# Reshaping a minibinder for a Bacillota PPC domain

The starting design is a 64-residue minibinder with three helices. Its target is a PPC domain-containing protein from Bacillota, and the sequence here may be just one domain of it.

Target: MKETRVQYATGEIGKTVAGRLLPGTDLITGIEEICKANDITYASIANCFGSFQEAAYMYLVPQEESVVGAGYGELFVADGPVEFLNGTGVVCQRDGDYDTHFHATMCDKEGKVFGGHMVKDKTPVLTTVDLVINEVKHVHMYRDYDKETELIQFNPKAKA

Starting binder: DNREYVRYLYRHFGFPNEDAFLRNQFRAYLNRHGRRGRLSDRERERAYRDFRERWLREGPRPYR

Predicted starting complex, target first:
Amino acid sequence: MKETRVQYATGEIGKTVAGRLLPGTDLITGIEEICKANDITYASIANCFGSFQEAAYMYLVPQEESVVGAGYGELFVADGPVEFLNGTGVVCQRDGDYDTHFHATMCDKEGKVFGGHMVKDKTPVLTTVDLVINEVKHVHMYRDYDKETELIQFNPKAKA
Amino acid sequence: DNREYVRYLYRHFGFPNEDAFLRNQFRAYLNRHGRRGRLSDRERERAYRDFRERWLREGPRPYR
Repeated sequence: MKETRVQYATGEIGKTVAGRLLPGTDLITGIEEICKANDITYASIANCFGSFQEAAYMYLVPQEESVVGAGYGELFVADGPVEFLNGTGVVCQRDGDYDTHFHATMCDKEGKVFGGHMVKDKTPVLTTVDLVINEVKHVHMYRDYDKETELIQFNPKAKA
Repeated sequence: DNREYVRYLYRHFGFPNEDAFLRNQFRAYLNRHGRRGRLSDRERERAYRDFRERWLREGPRPYR
């Protein structure tokens, strides 16, 4: 196939928020509350790192019955302390509410690197999470069911 | 219990309902412990019911 298969919408960077999640704040809850407080509907997470008391995550595993050959495995909660080495995501909307897609690389107390798809709740900050959030303007950033992959996927759309 | 949390999870990942998510978790659990083929259908359904009740009461299991 000669065609590159992409889906995109072109927008602009709006306001930038430099922030810090304090000890005890859930990672995704904190991000979404900052967005809400700043009237940011759609965002890119430019920088995000710190430490967690514990961390909840999932990752894909082989799954022959899945149309793409993979599906989400067991939800894990890693015991702390956890180094939060790097994370990024897109702050989207689904059915009128925030729905954030966020992946993290982390390190456990023995120095082993792990990570995956972070979930809301059960990921409280230990010391800090430092972040930069960039508003994305003039596009819609949705997450919706995607027929081709049979998963919830990012669905950016041009703003009329 | 953790029914609201399960509702968030199954919606976020696109499972049709609570039971679908929890069956996915049960299958993943069995695969990790190497027990998928060792149970009769009756034993598997009883084990799922116990797993489901424990998950709803206590939430996700700690990482080991």

On the binder's first helix, Tyr5, Tyr8 and Leu9 meet the target loop from Val119 to Lys122, while His12 makes hydrogen bonds and Phe13 covers a largely nonpolar patch. The second helix follows target residues Tyr72 to Phe76, and the third helix and tail lie against target Leu75 to Val77.

All structures and binding changes here come from computation, not measurement.

## Step 1

Phenylalanine goes in place of Tyr5, Trp55 and Tyr63, and lysine in place of Arg61. Tyr5 hydrogen-bonds to the backbone of target Lys120, and the others lie along target Glu74 to Val77. In simulations, the variant binds about as favorably as the start, which stays.

Phe5 trades its hydrogen bond for packing against target Leu75 and Val119, while the other edited positions loosen their contacts. Gains and losses may cancel.

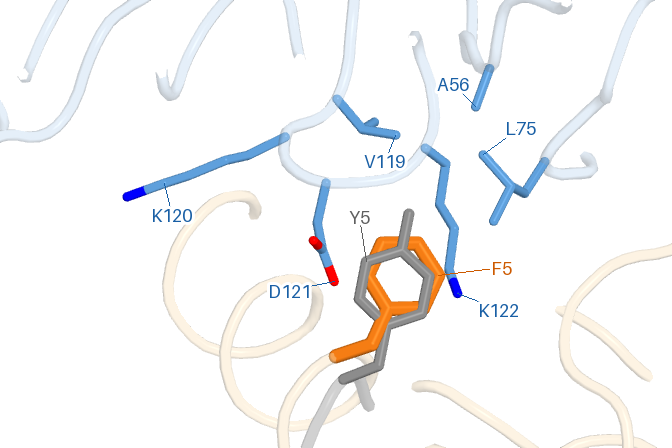
Phenylalanine (orange) in place of Tyr5 (gray), with target residues including Leu75, Val119 and Lys120 in blue. In every panel, a dashed line is a polar contact in that particular model; the description keeps to bonds found in a majority of the models.

## Step 2

Tryptophan goes in place of Tyr5, beside the target's Lys120 loop, and phenylalanine in place of Tyr63, which touches target Phe76 and Val77. This binder is predicted to grip better and becomes the best design so far.

Trp5 keeps the backbone hydrogen bond and also reaches target Leu75. Phe63 makes little contact, but binder Arg61 gains a salt bridge to target Glu54. Tryptophan's ability to both pack and donate a hydrogen bond may help, though neither edit is tested alone.

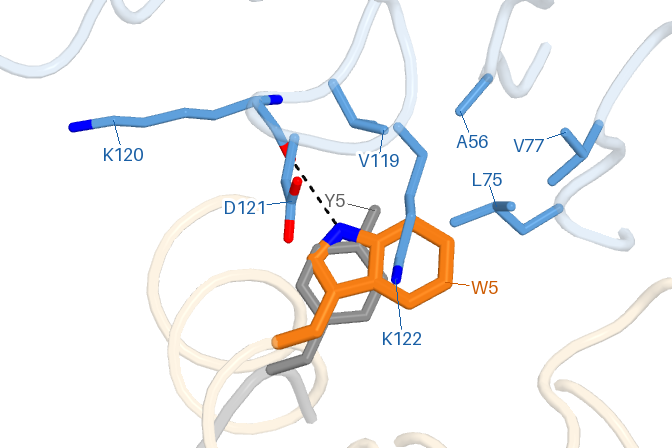
Tryptophan in place of Tyr5, with target Leu75 and Val119 to Lys122.

## Step 3

Glutamate goes in place of Phe13, which rests on target Met58, Tyr72, His117 and Val119, and histidine in place of Gln25, which bonds to the target backbone at Gly73 and Leu75. In silico, the pair should lower affinity sharply.

No reliable bound arrangement emerges. Burying a charge in Phe13's greasy patch is a plausible cause.

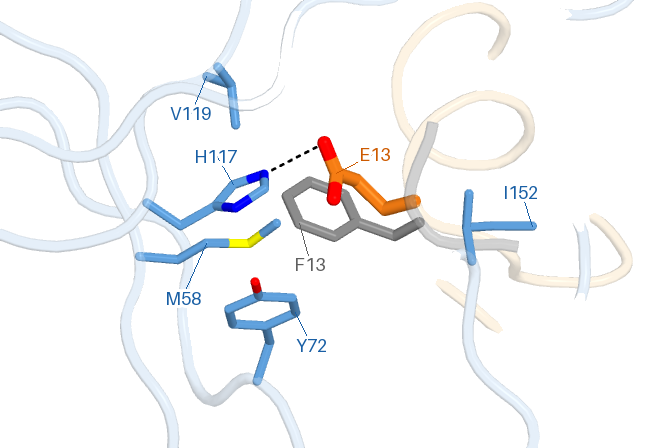
Glutamate in place of Phe13, with target Met58, Tyr72, His117 and Val119.

## Step 4

Valine goes in place of Asn24, which bonds to target Tyr72's backbone, and methionine in place of Arg64, which engages target Val77 and Asp79. Predicted affinity is about level, so neither is kept.

Val24 rests on target Gly73 and Met64 on target Val77, perhaps offsetting the lost polar bonds.

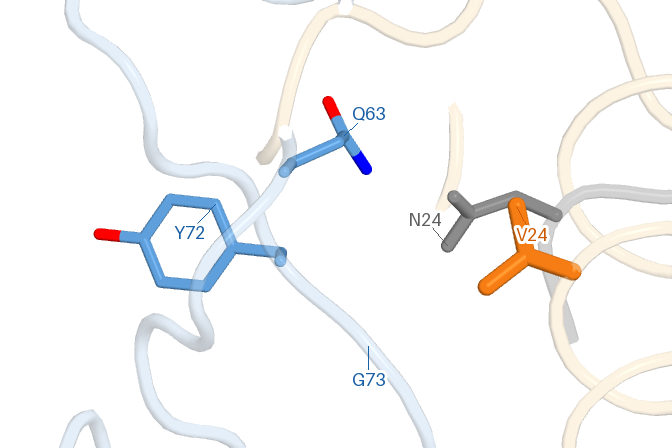
Valine in place of Asn24, with target Gln63, Tyr72 and Gly73.

## Step 5

Tyrosine goes in place of Leu9, which touches target Leu75 and Val119, and valine in place of Gln25, the partner of target Gly73 and Leu75. The simulated variant binds far less favorably than the best design so far.

Val25 loses glutamine's hydrogen bonds. Tyr9 bonds to target Lys120's backbone while binder Tyr8 lets go of it, suggesting that the new ring displaces its neighbor.

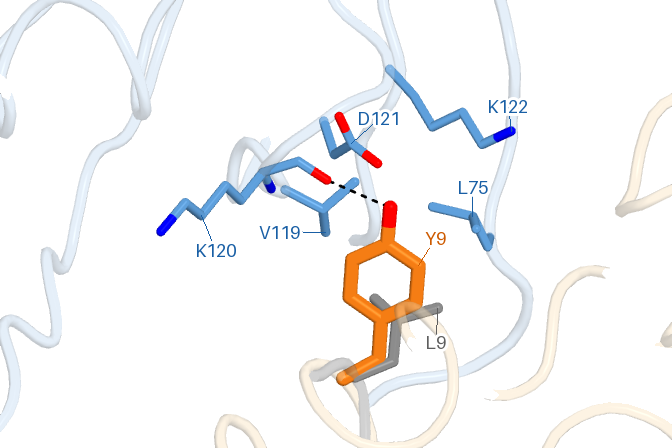
Tyrosine in place of Leu9, with target Leu75, Val119 and Lys120.

## Step 6

Tryptophan goes in place of His12, which hydrogen-bonds to target Asp99, His117 and Arg143, and phenylalanine in place of Arg64, paired with target Asp79. The modelled grip is much worse.

The binder has no dependable placement. Tryptophan probably cannot reproduce histidine's compact polar network, and phenylalanine cannot form a salt bridge.

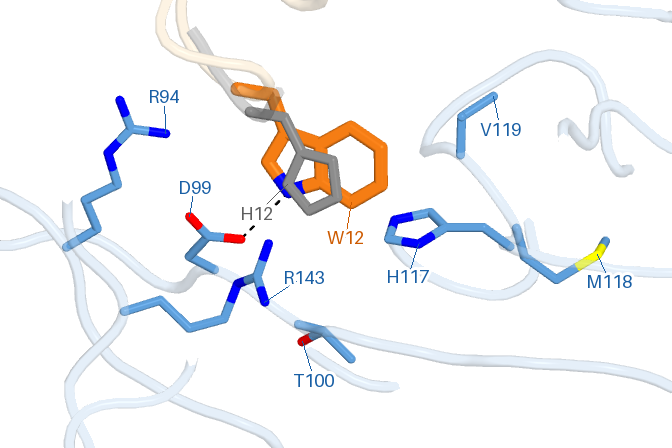
Tryptophan in place of His12, with target Asp99, His117 and Arg143.

## Step 7

Histidine goes in place of Phe21, which grazes target Met58, and phenylalanine in place of Pro60, which sits on target Leu75 and Val77. Computed affinity falls steeply.

The complex is too uncertain for contacts to explain why.

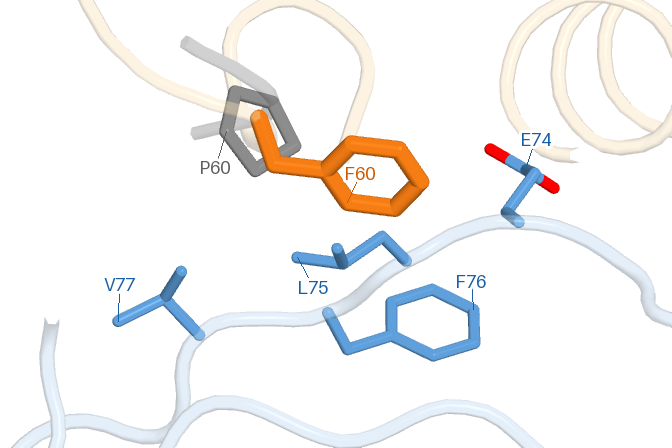
Phenylalanine in place of Pro60, overlaid on the earlier design's pose, with target Glu74 to Val77.

## Step 8

Aspartate goes in place of Trp5 and glutamate in place of Tyr8, both rings that lie on the target's Lys120 loop. The prediction is a large affinity loss.

Asp5 forms a salt bridge with target Lys122, but Glu8 finds no lasting partner. Charge pairing seems a poor substitute for ring packing and backbone hydrogen bonds here.

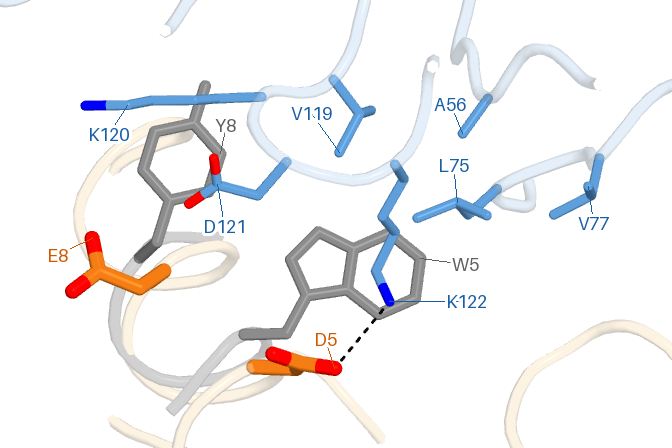
Aspartate in place of Trp5 and glutamate in place of Tyr8, with target Leu75, Lys120 and Lys122.

## Step 9

Leucine goes in place of Tyr8 and tryptophan in place of Leu9, both touching target Val119. Alanine also replaces Arg11 and lysine replaces Arg32, the partners of target Asp95 and Glu74 respectively. In simulations, binding is far less favorable.

No clear binding position emerges, so the cost cannot be assigned to any one edit.

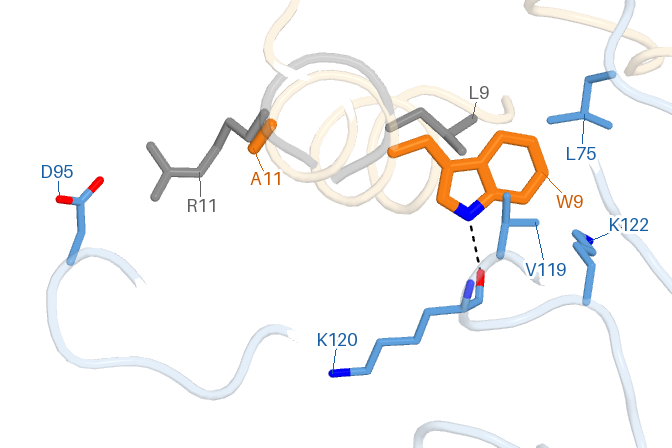
Tryptophan in place of Leu9 and alanine in place of Arg11, with target Leu75, Asp95 and Val119.

## Step 10

Glutamine goes in place of Arg11 and Arg64, which pair with target Asp95 and Asp79. Asparagine replaces Phe21, near target Met58, and isoleucine replaces Ala28, against target Gly73 and Glu74. This binder is expected to grip much worse.

Its placement is uncertain, but lost salt bridges could contribute.

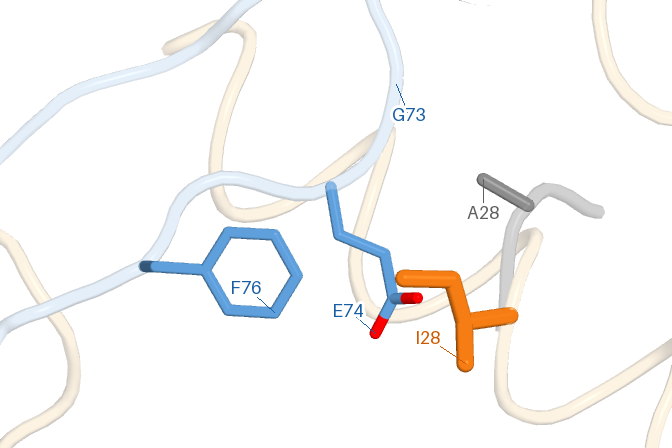
Isoleucine in place of Ala28, overlaid on the earlier design's pose, with target Gly73, Glu74 and Phe76.

## Step 11

Valine goes in place of Gln25, which bonds to target Gly73 and Leu75. Arginine replaces Asn31 and His33, and tyrosine replaces Arg36, all residues without lasting target contacts. In silico, these edits should raise affinity, and all four join the best design so far.

Arg31 pairs with target Glu65 and Arg33 with target Glu74, while Val25 only brushes the target and Tyr36 stays free. The added salt bridges are the likeliest explanation, though no edit is isolated.

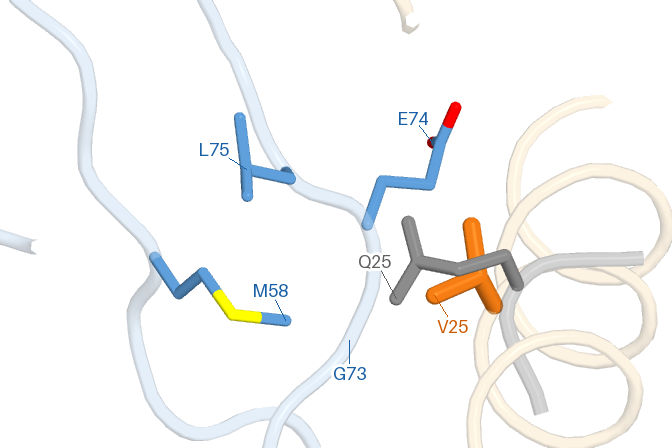
Valine in place of Gln25, with target Met58 and Gly73 to Leu75.

## Step 12

Phenylalanine goes in place of Leu9 and tyrosine in place of Phe13, both in contact with target Val119. Predicted affinity drops heavily.

Phe9 keeps leucine's partners, but Tyr13 loses target Val119, and binder Tyr8 loses its bond to target Lys120. Extra bulk may shift the first helix.

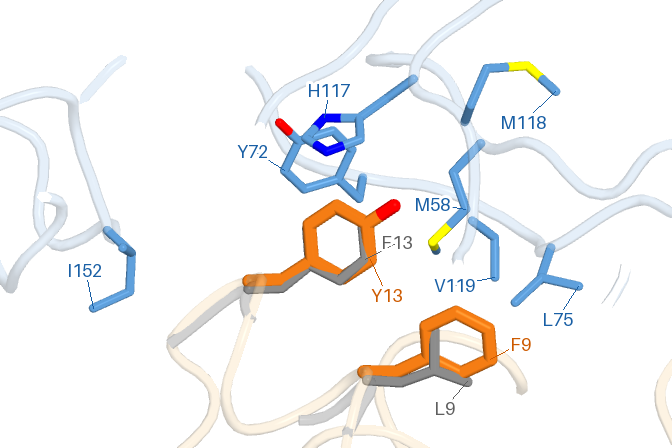
Tyrosine in place of Phe13 and phenylalanine in place of Leu9, with target Met58, Leu75, His117 and Val119.

## Step 13

Phenylalanine goes in place of Trp5 and tyrosine in place of Pro60, both touching target Leu75. Arg31 and Arg33, paired with target glutamates, revert to asparagine and histidine. The simulated variant binds far less favorably.

Tyr60 adds contact with target Lys122, but both salt bridges vanish and Phe5 lacks the bond to target Lys120. Those losses probably dominate.

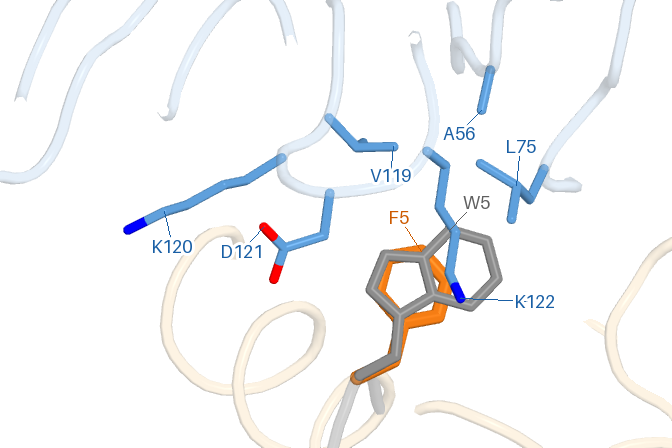
Phenylalanine in place of Trp5, with target Ala56, Leu75 and Lys120.

## Step 14

Tyrosine goes in place of His12, bonded to target Asp99, His117 and Arg143. Arginine replaces Tyr29, asparagine replaces Arg31 and isoleucine replaces Pro60, which touch target Glu74, Glu65 and Val77 respectively. The predicted grip is much weaker.

Arg29 and Ile60 preserve the packing. Tyr12 bonds to target Thr100 and His117 but misses Arg143, and binder positions 11, 31 and 33 lose their salt bridges. Either disruption could matter.

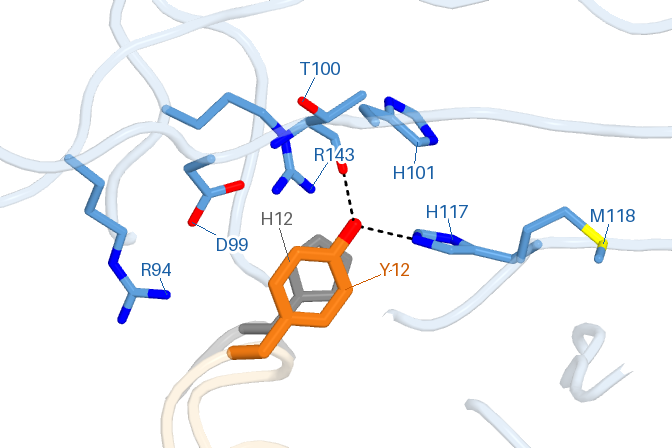
Tyrosine in place of His12, with target Asp99, Thr100, His117 and Arg143.

## Step 15

Serine goes in place of His12, in that same polar site, and phenylalanine in place of Arg61, paired with target Glu54 and Asp79. Arginine replaces both Ala28, on target Gly73, and Phe63, which skims target Glu74. In silico, affinity should fall sharply.

Arg63 takes over Arg61's salt bridges and Arg28 reaches target Gln63 and Glu65, but Ser12 hardly engages. The new contacts apparently cannot make up for histidine's network.

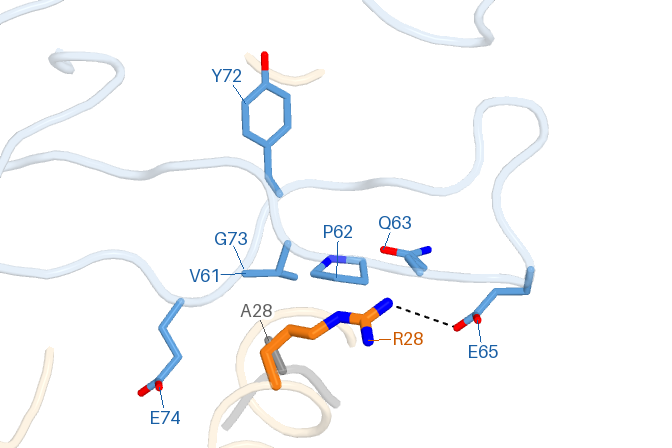
Arginine in place of Ala28, with target Gln63, Glu65 and Gly73.

## Step 16

Tyrosine goes in place of both Phe13, in the patch around target Met58, and Arg33, paired with target Glu74. The result is a large predicted affinity loss.

Tyr13 adds a bond to target His117's backbone, but Tyr33 disengages. As in step 12, binder Tyr8 loses its bond to target Lys120, hinting that a hydroxyl at position 13 disturbs the helix's seating.

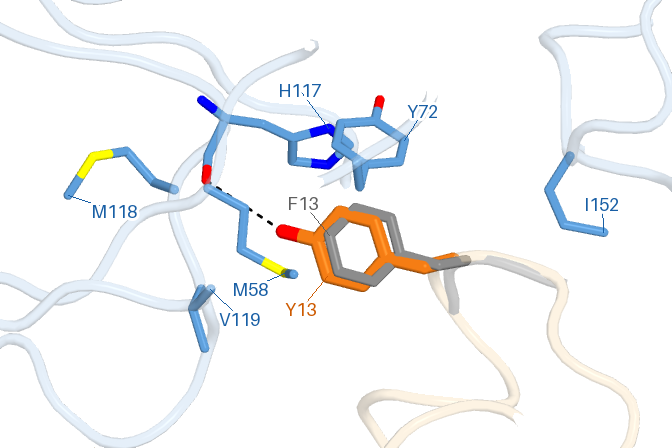
Tyrosine in place of Phe13, with target Met58, Tyr72, His117 and Val119.

## What this target wants

The best design overall comes from step 11 and includes step 2's edits. It is predicted to bind far better than the start, with a confidently modelled interface.

Final binder: DNREWVRYLYRHFGFPNEDAFLRNVFRAYLRRRGRYGRLSDRERERAYRDFRERWLREGPRPFR

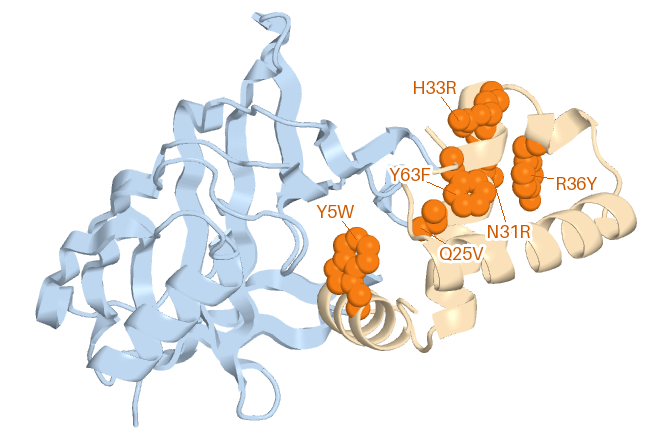
The final complex, with the target pale blue, the binder pale orange and side chains that differ from the start as orange spheres.

Because the edits come in groups, preferences at single positions are inferences. On the binder's first helix, the predictions favor hydrogen-bonding aromatics, Trp5 and Tyr8, against the target's Lys120 loop. They also favor nonpolar Leu9 and Phe13 around target Val119, Arg11 beside target Asp95, and compact His12 among target Asp99, His117 and Arg143.

Elsewhere they favor positive charge facing the target's acids: binder arginines 27 and 31 toward Glu65, 32 and 33 toward Glu74, and 61 and 64 toward the Glu54 and Asp79 patch. They argue against acids replacing the first helix's aromatics, added bulk at binder positions 9 and 13, replacing His12, and giving up the second helix's salt bridges.